Designing a nanobody against an Agromyces MmcQ/YjbR protein

The surface this nanobody covers is built mostly from helices and loops, with acidic, basic and hydrophobic side chains lying close together. It belongs to an MmcQ/YjbR family DNA-binding protein from Agromyces, and the nanobody meets it with its three CDR loops and part of its framework.

Target sequence: MAVIDDVQALGAELERSYHATVRGRLKFRVGQMVYVAFSLDQRVMGFAFPKEERAALVAGNPRKFQMPSDSDLRFNWVHADLVALEPAEARELVVDAWRMVVPAKISRAYDLAHPAGPQ

Starting nanobody: EVQLLESGGGEVQPGGSLRLSCAASGFTLSDFMNSWYRQAPGKQREWVSTILFSGSTYYAESVKGRFTISRDNAKNTLYLQMSSLRAEDTAVYYCAASKAAGDLSSLISYWGQGTLVTVKP

The two are predicted to dock like this:
Amino acid sequence: MAVIDDVQALGAELERSYHATVRGRLKFRVGQMVYVAFSLDQRVMGFAFPKEERAALVAGNPRKFQMPSDSDLRFNWVHADLVALEPAEARELVVDAWRMVVPAKISRAYDLAHPAGPQ
Amino acid sequence: EVQLLESGGGEVQPGGSLRLSCAASGFTLSDFMNSWYRQAPGKQREWVSTILFSGSTYYAESVKGRFTISRDNAKNTLYLQMSSLRAEDTAVYYCAASKAAGDLSSLISYWGQGTLVTVKP
Repeated sequence: MAVIDDVQALGAELERSYHATVRGRLKFRVGQMVYVAFSLDQRVMGFAFPKEERAALVAGNPRKFQMPSDSDLRFNWVHADLVALEPAEARELVVDAWRMVVPAKISRAYDLAHPAGPQ
Repeated sequence: EVQLLESGGGEVQPGGSLRLSCAASGFTLSDFMNSWYRQAPGKQREWVSTILFSGSTYYAESVKGRFTISRDNAKNTLYLQMSSLRAEDTAVYYCAASKAAGDLSSLISYWGQGTLVTVKP
């Protein structure tokens, strides 16, 4: 089972990434883009993911993933229930969401330093 | 220039197998999220499978257990191994490579031209 502590450090350690807290909700940002966000109770992680793929992802994995709220449907965004994820799986989703929002040069530098993936 | 080129489509009997390839040039596939999509005649394009940079894979429910996505980084090529094919799998199959563009309301996406898979009745 994953908890926010399993991924929280990545949000500050990944290059160009930083924490922001807005009304008690932790977010990971690169520049102006929020690529990960948590619910107030820290049980749900929203993350960048292609919107054309998310309905099918949710349908195939309904214990793990949920559709975002109606107001967020226009974004490339999906929700995960953290307790339904393994910690390593949660970390991979965070790093992959970050890869979507940084230049390839930045993500390649991460991969060279972490050949086994996120720790 | 940036190009994705699918190959490996063809006609097959029900229960048969095919392997689709998608060769990328002008960019590195593993710098993007890589996916297969398909479009049957008269239908909307539907997602089939995605491979993350880490190699983790996700599948549409309709293809789980029958299709396998993979990537060979040395060849800069994405694959879809299809088995236990059914008439419902008849479609043009497209590969795509995507990353965010701006505020996450859109993606920069590169698409192939497609390869036709026909499963005979």

Each step mutates the running best and is compared with it. All structures and outcomes are computed predictions about the interface, not measurements. Numbering is sequential along each chain and follows no antibody scheme, and every mutation is in the binder.

Q: Step 1 enlarges a CDR3 side chain with L107Y. What happens?

A: It is predicted to diminish binding. The leucine rests against target P50 and N76. Tyrosine may be too bulky there, but the variant cannot be placed reliably, so the cause is uncertain.

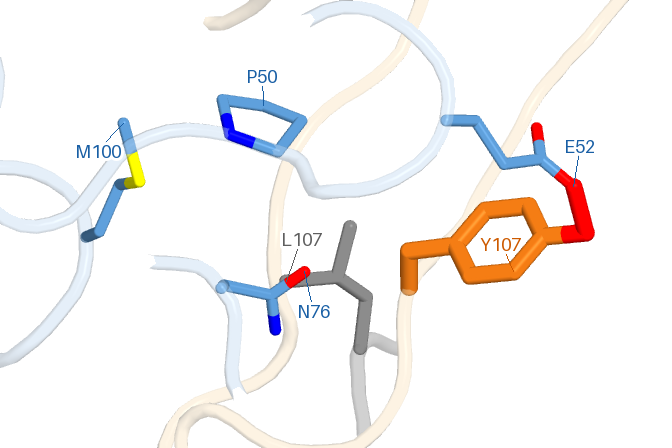
L107Y beside target P50, E52, N76 and M100, with the old side chain gray, the new one orange and target residues blue. Only one of the repeated predictions is pictured each time, with dashes for its possible hydrogen bonds; the discussion ignores those that don't recur across predictions.

Q: What does Y58R, in CDR2, do in step 2?

A: It is predicted to diminish binding sharply. The tyrosine lies against target L57 and F65, hydrophobic residues that probably suit a ring better than a charge. No dependable pose emerges with arginine.

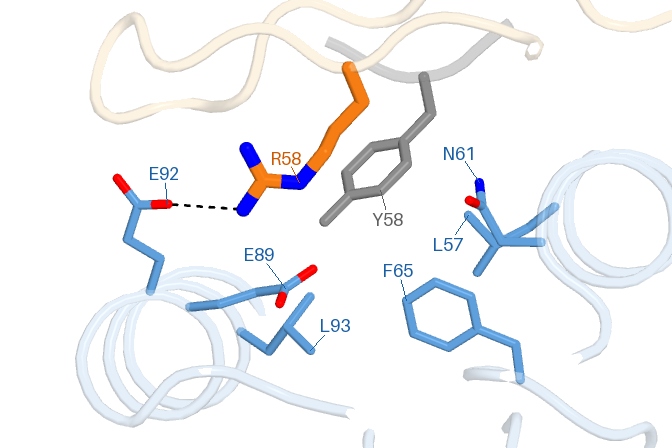
Y58R among target L57, F65, E89 and L93.

Q: How does step 3, L52I+F53E+Y58M+G102I, fare?

A: Predicted binding diminishes greatly. Beforehand, binder L52 and F53 both meet target D96, the phenylalanine also reaches target R99 and D111, and G102 in CDR3 grazes target M33. The ring of binder Y58 goes too. With no trustworthy pose, no single mutation can be blamed.

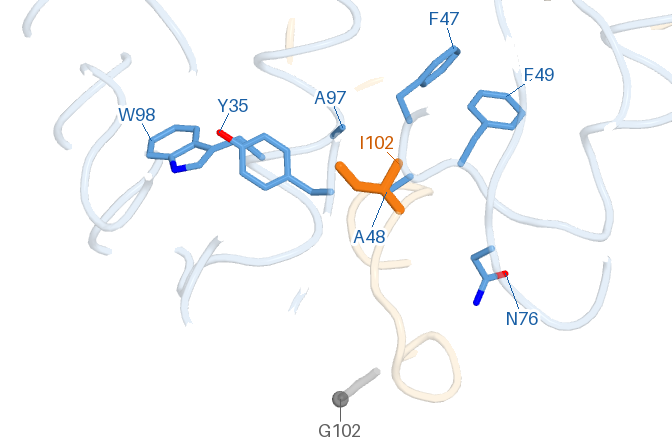
G102I, with the variant laid onto the earlier design's pose, near target A48, F49 and N76.

Q: Step 4 pairs CDR2 and CDR3 mutations as Y58R+A100V. What follows?

A: The pair is predicted to diminish binding. Binder A100 makes a backbone hydrogen bond with target M100 and touches target V101. The loss is milder than with Y58R alone, but the modelled placement is too uncertain to show why.

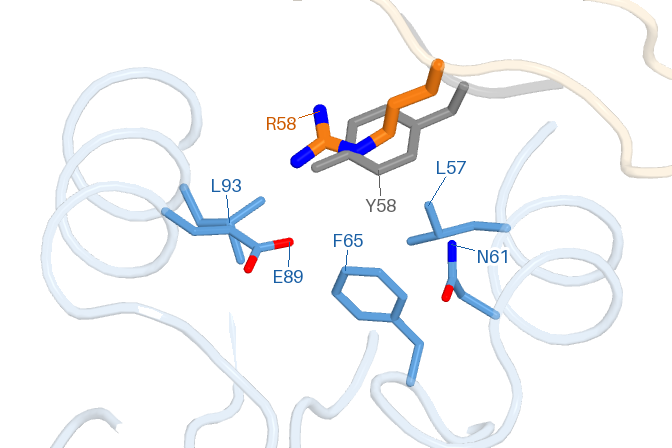
Y58R with target L57, N61, F65, E89 and L93.

Q: What about S35D+L107F, in CDR1 and CDR3, in step 5?

A: This is predicted to diminish binding severely, and gives no reliable pose. Binder S35 hydrogen-bonds to target E53, which would probably repel an aspartate. A ring again replaces binder L107, so either mutation could contribute.

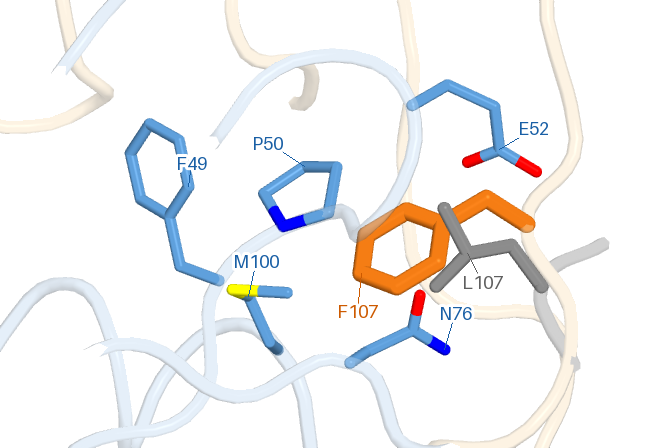
L107F near target F49, P50, N76 and M100.

Q: Step 6 puts a long, positive side chain in CDR2 with T50R. What is the effect?

A: It is predicted to boost binding greatly, and becomes the running best. Threonine hydrogen-bonds to target E53, whereas arginine lies along target F49 and forms a salt bridge with target D96. Its reach and charge seem to suit this acidic region. In the binder framework, Y37 gains contact with target E52 and R45 forms a salt bridge with it, although binder D31 now sits near the like charge of target D111.

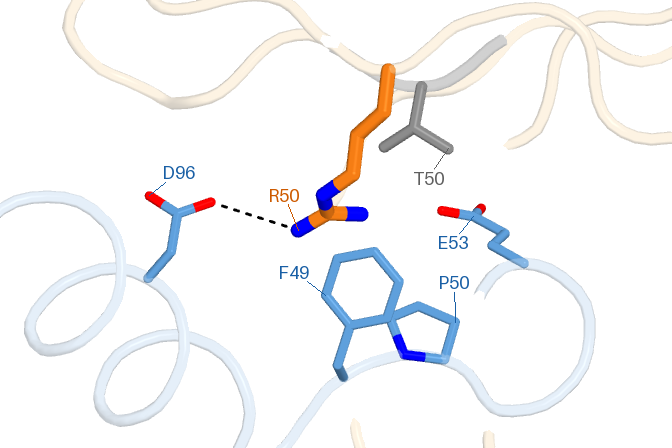
T50R with target F49, P50, E53 and D96.

Q: Does S106N, in CDR3, matter in step 7?

A: Predicted binding is essentially unchanged, and the serine stays. Both side chains only brush target N76. Binder S105 loses a backbone hydrogen bond to target K51 at no evident cost.

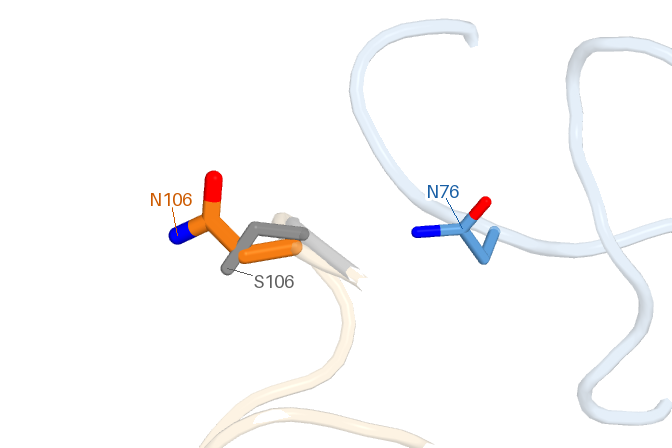
S106N next to target N76.

Q: What comes of M33V+S35N+R50S+Y58R, across CDR1 and CDR2, in step 8?

A: The set is predicted to diminish binding heavily. It removes the arginine that pairs with target D96, the methionine against target P50 and M100, and the serine bonded to target E53. Also gone is binder Y58, which by now adds contact with target L93 and a hydrogen bond to target E89. Without a credible pose, these losses cannot be weighed separately.

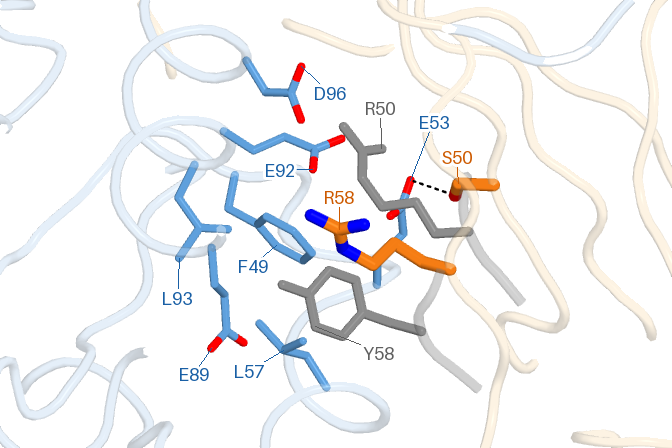
Y58R and R50S amid target F49, E53, L57, E89 and D96.

Q: Step 9 makes a CDR3 residue acidic with L104E. How does it compare?

A: Binding is predicted to diminish. Leucine nestles against target A48, F75 and W77. Glutamate keeps the backbone bonds to target N76 and gains a hydrogen bond to the backbone of target V34, but leaves target A48 and W77. Putting a charge in this hydrophobic spot probably costs more than the new bond returns.

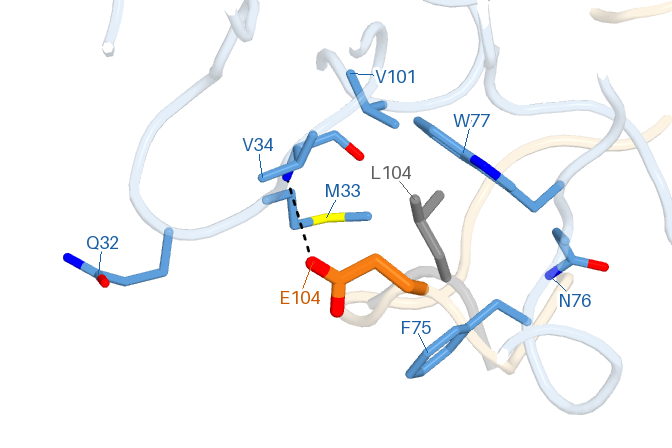
L104E among target M33, V34, F75, N76 and W77.

Q: What does R50T+S105E, in CDR2 and CDR3, give in step 10?

A: It is predicted to diminish binding steeply. The glutamate gains a salt bridge with target R74, but those from binder R50 to target D96 and binder R45 to target E52 disappear. Given step 6, losing the arginine is the likely cause.

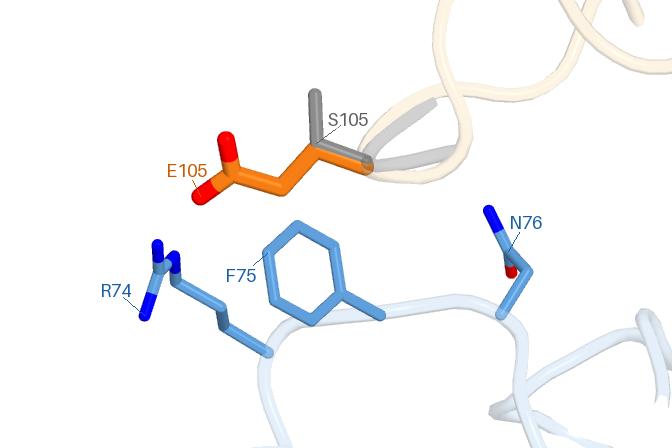
S105E beside target R74, F75 and N76.

Q: Step 11 alters the same two loops with F53A+S56T+G102P+S105P. What results?

A: Predicted binding diminishes by a wide margin. Alanine still touches target R99, but lacks the phenylalanine's contact with target D111 and backbone bond to target D96. Threonine keeps the hydrogen bond to target E92, while the framework loses its hold on target E52. The missing ring could be responsible, as could prolines constraining CDR3.

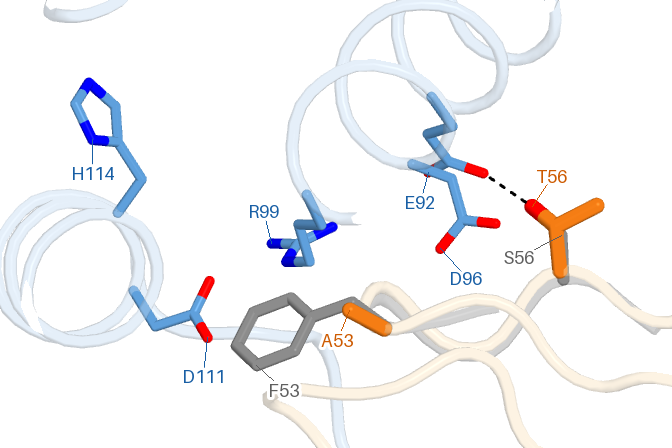
F53A and S56T with target E92, D96, R99 and D111.

Q: How does S56T+S98K, also in CDR2 and CDR3, do in step 12?

A: It is predicted to boost binding, and both mutations are carried forward. Binder S98 has no consistent partner, whereas lysine reaches target P50 and forms a salt bridge with target E52. The threonine loses serine's hydrogen bond to target E92. The new charge pair is a plausible explanation, though neither mutation is tested alone.

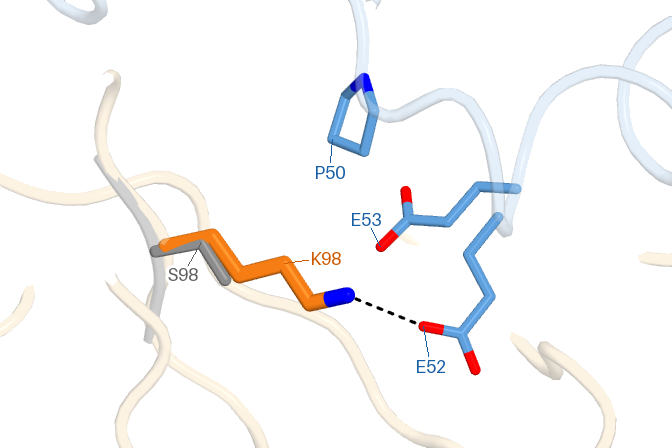
S98K near target P50, E52 and E53.

Q: Step 13 removes a CDR2 side chain with L52G. What happens?

A: This is predicted to diminish binding strongly. Leucine fits against target E92, L93 and D96, while glycine hardly reaches the aspartate. Binder W47 also loses contact with target L57, suggesting that the leucine helps seat the surrounding interface.

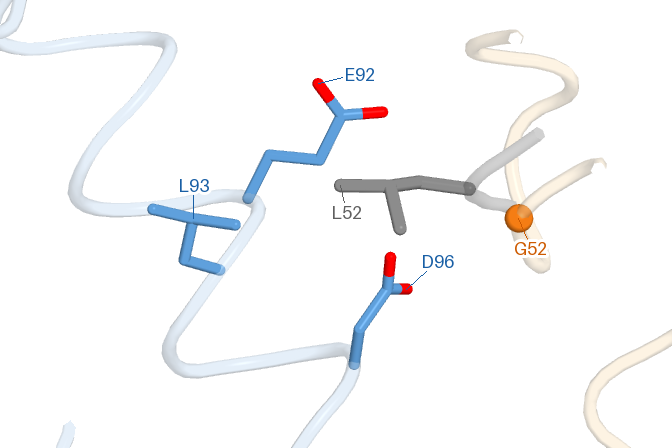
L52G facing target E92, L93 and D96.

Q: And L52H+F53Y, side by side in CDR2, in step 14?

A: Binding is predicted to diminish greatly. Both residues keep their neighbours, and histidine even adds a hydrogen bond to target D96, so the contacts do not explain the result. Burying more polar groups may be costly here.

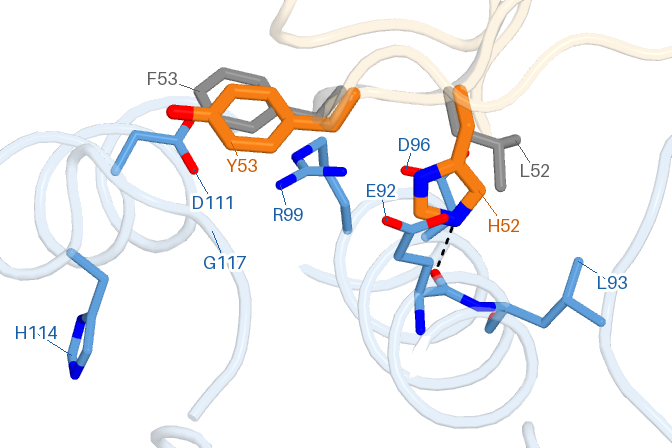
F53Y and L52H with target E92, L93, D96, R99 and D111.

Q: Step 15 takes a hydroxyl off CDR2 with Y58F. What is the outcome?

A: It is predicted to diminish binding. The ring still sits against target L57, F65 and L93, but the hydrogen bond to target E89 is gone. Tyrosine apparently contributes through its hydroxyl as well as its ring.

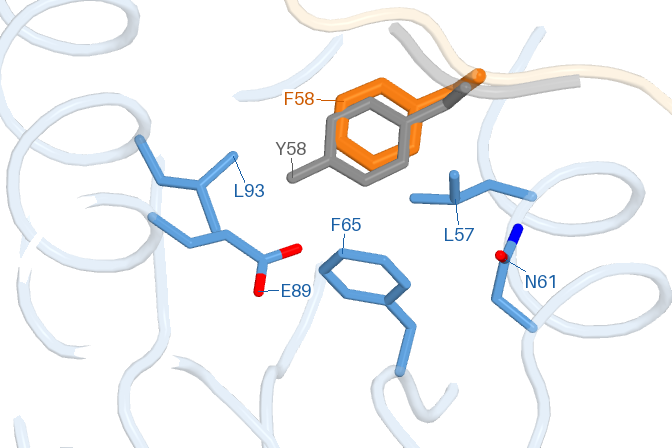
Y58F among target L57, F65, E89 and L93.

Q: What does step 16, S54K+T56R+S105E+S106T, do?

A: It is predicted to boost binding, and becomes the running best. In CDR2, lysine gives up serine's hydrogen bonds to target E92, while arginine forms a salt bridge with that glutamate and touches target E89. In CDR3, binder E105 pairs with target R74 and rests on target F75, and binder T106 only skims target N76. Matching charges in both loops may explain the gain, which belongs to the set as a whole.

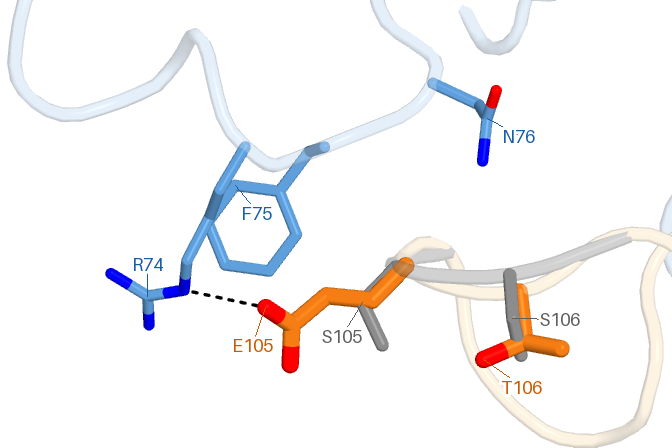
S105E and S106T beside target R74, F75 and N76.

Q: Step 17 shrinks residues in CDR2 and CDR3 with K54S+L104G. How does that fare?

A: Predicted binding stays about level, so the running best stands. Serine regains a hydrogen bond to target E92. Glycine loses contact with target W77 but keeps the backbone-to-backbone bond with target N76. Either the leucine side chain is dispensable or the mutations offset each other.

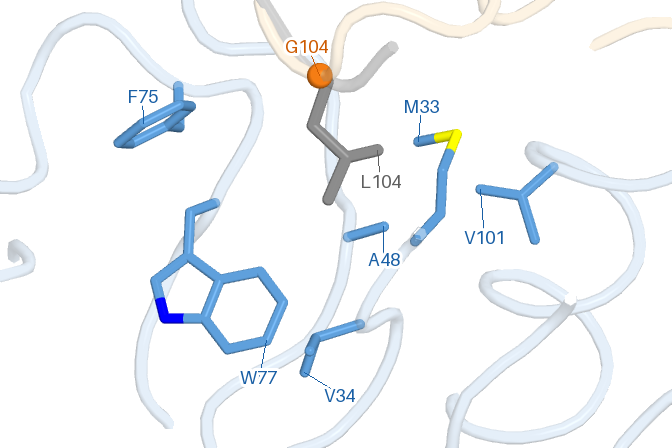
L104G near target A48, F75, W77 and V101.

The best design overall comes from step 16. It differs from the start by T50R+S54K+S56R+S98K+S105E+S106T, which together are predicted to boost binding greatly.

Final nanobody: EVQLLESGGGEVQPGGSLRLSCAASGFTLSDFMNSWYRQAPGKQREWVSRILFKGRTYYAESVKGRFTISRDNAKNTLYLQMSSLRAEDTAVYYCAAKKAAGDLETLISYWGQGTLVTVKP

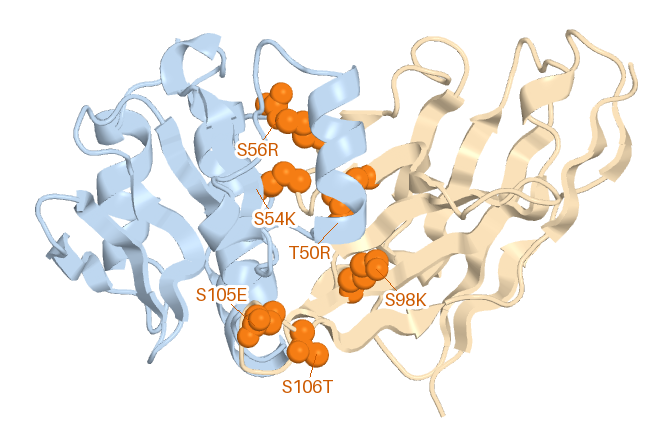
The whole final complex, with the target pale blue, the binder pale orange and side chains that differ from the start as orange spheres.

The predictions favor a binder that answers this target's acidic residues with long, positive side chains. The clearest case is arginine at binder position 50, which pairs with target D96 when introduced and with target E53 in the final model. Combined mutations also support binder K98 facing target E52 and binder R56 facing target E92, with the reverse polarity where binder E105 meets target R74.

Around those charges, the predictions favor keeping binder L52 for its hydrophobic fit and binder Y58 for its ring and hydroxyl. Less directly, they support binder F53, S35 and L107, and a CDR3 backbone bonded to target N76. Binder positions 54 and 106 appear more tolerant. The binder changes to avoid are glycine at 52, arginine or phenylalanine at 58, glutamate at 104 and, less certainly, an aromatic ring at 107 or an acid at 35.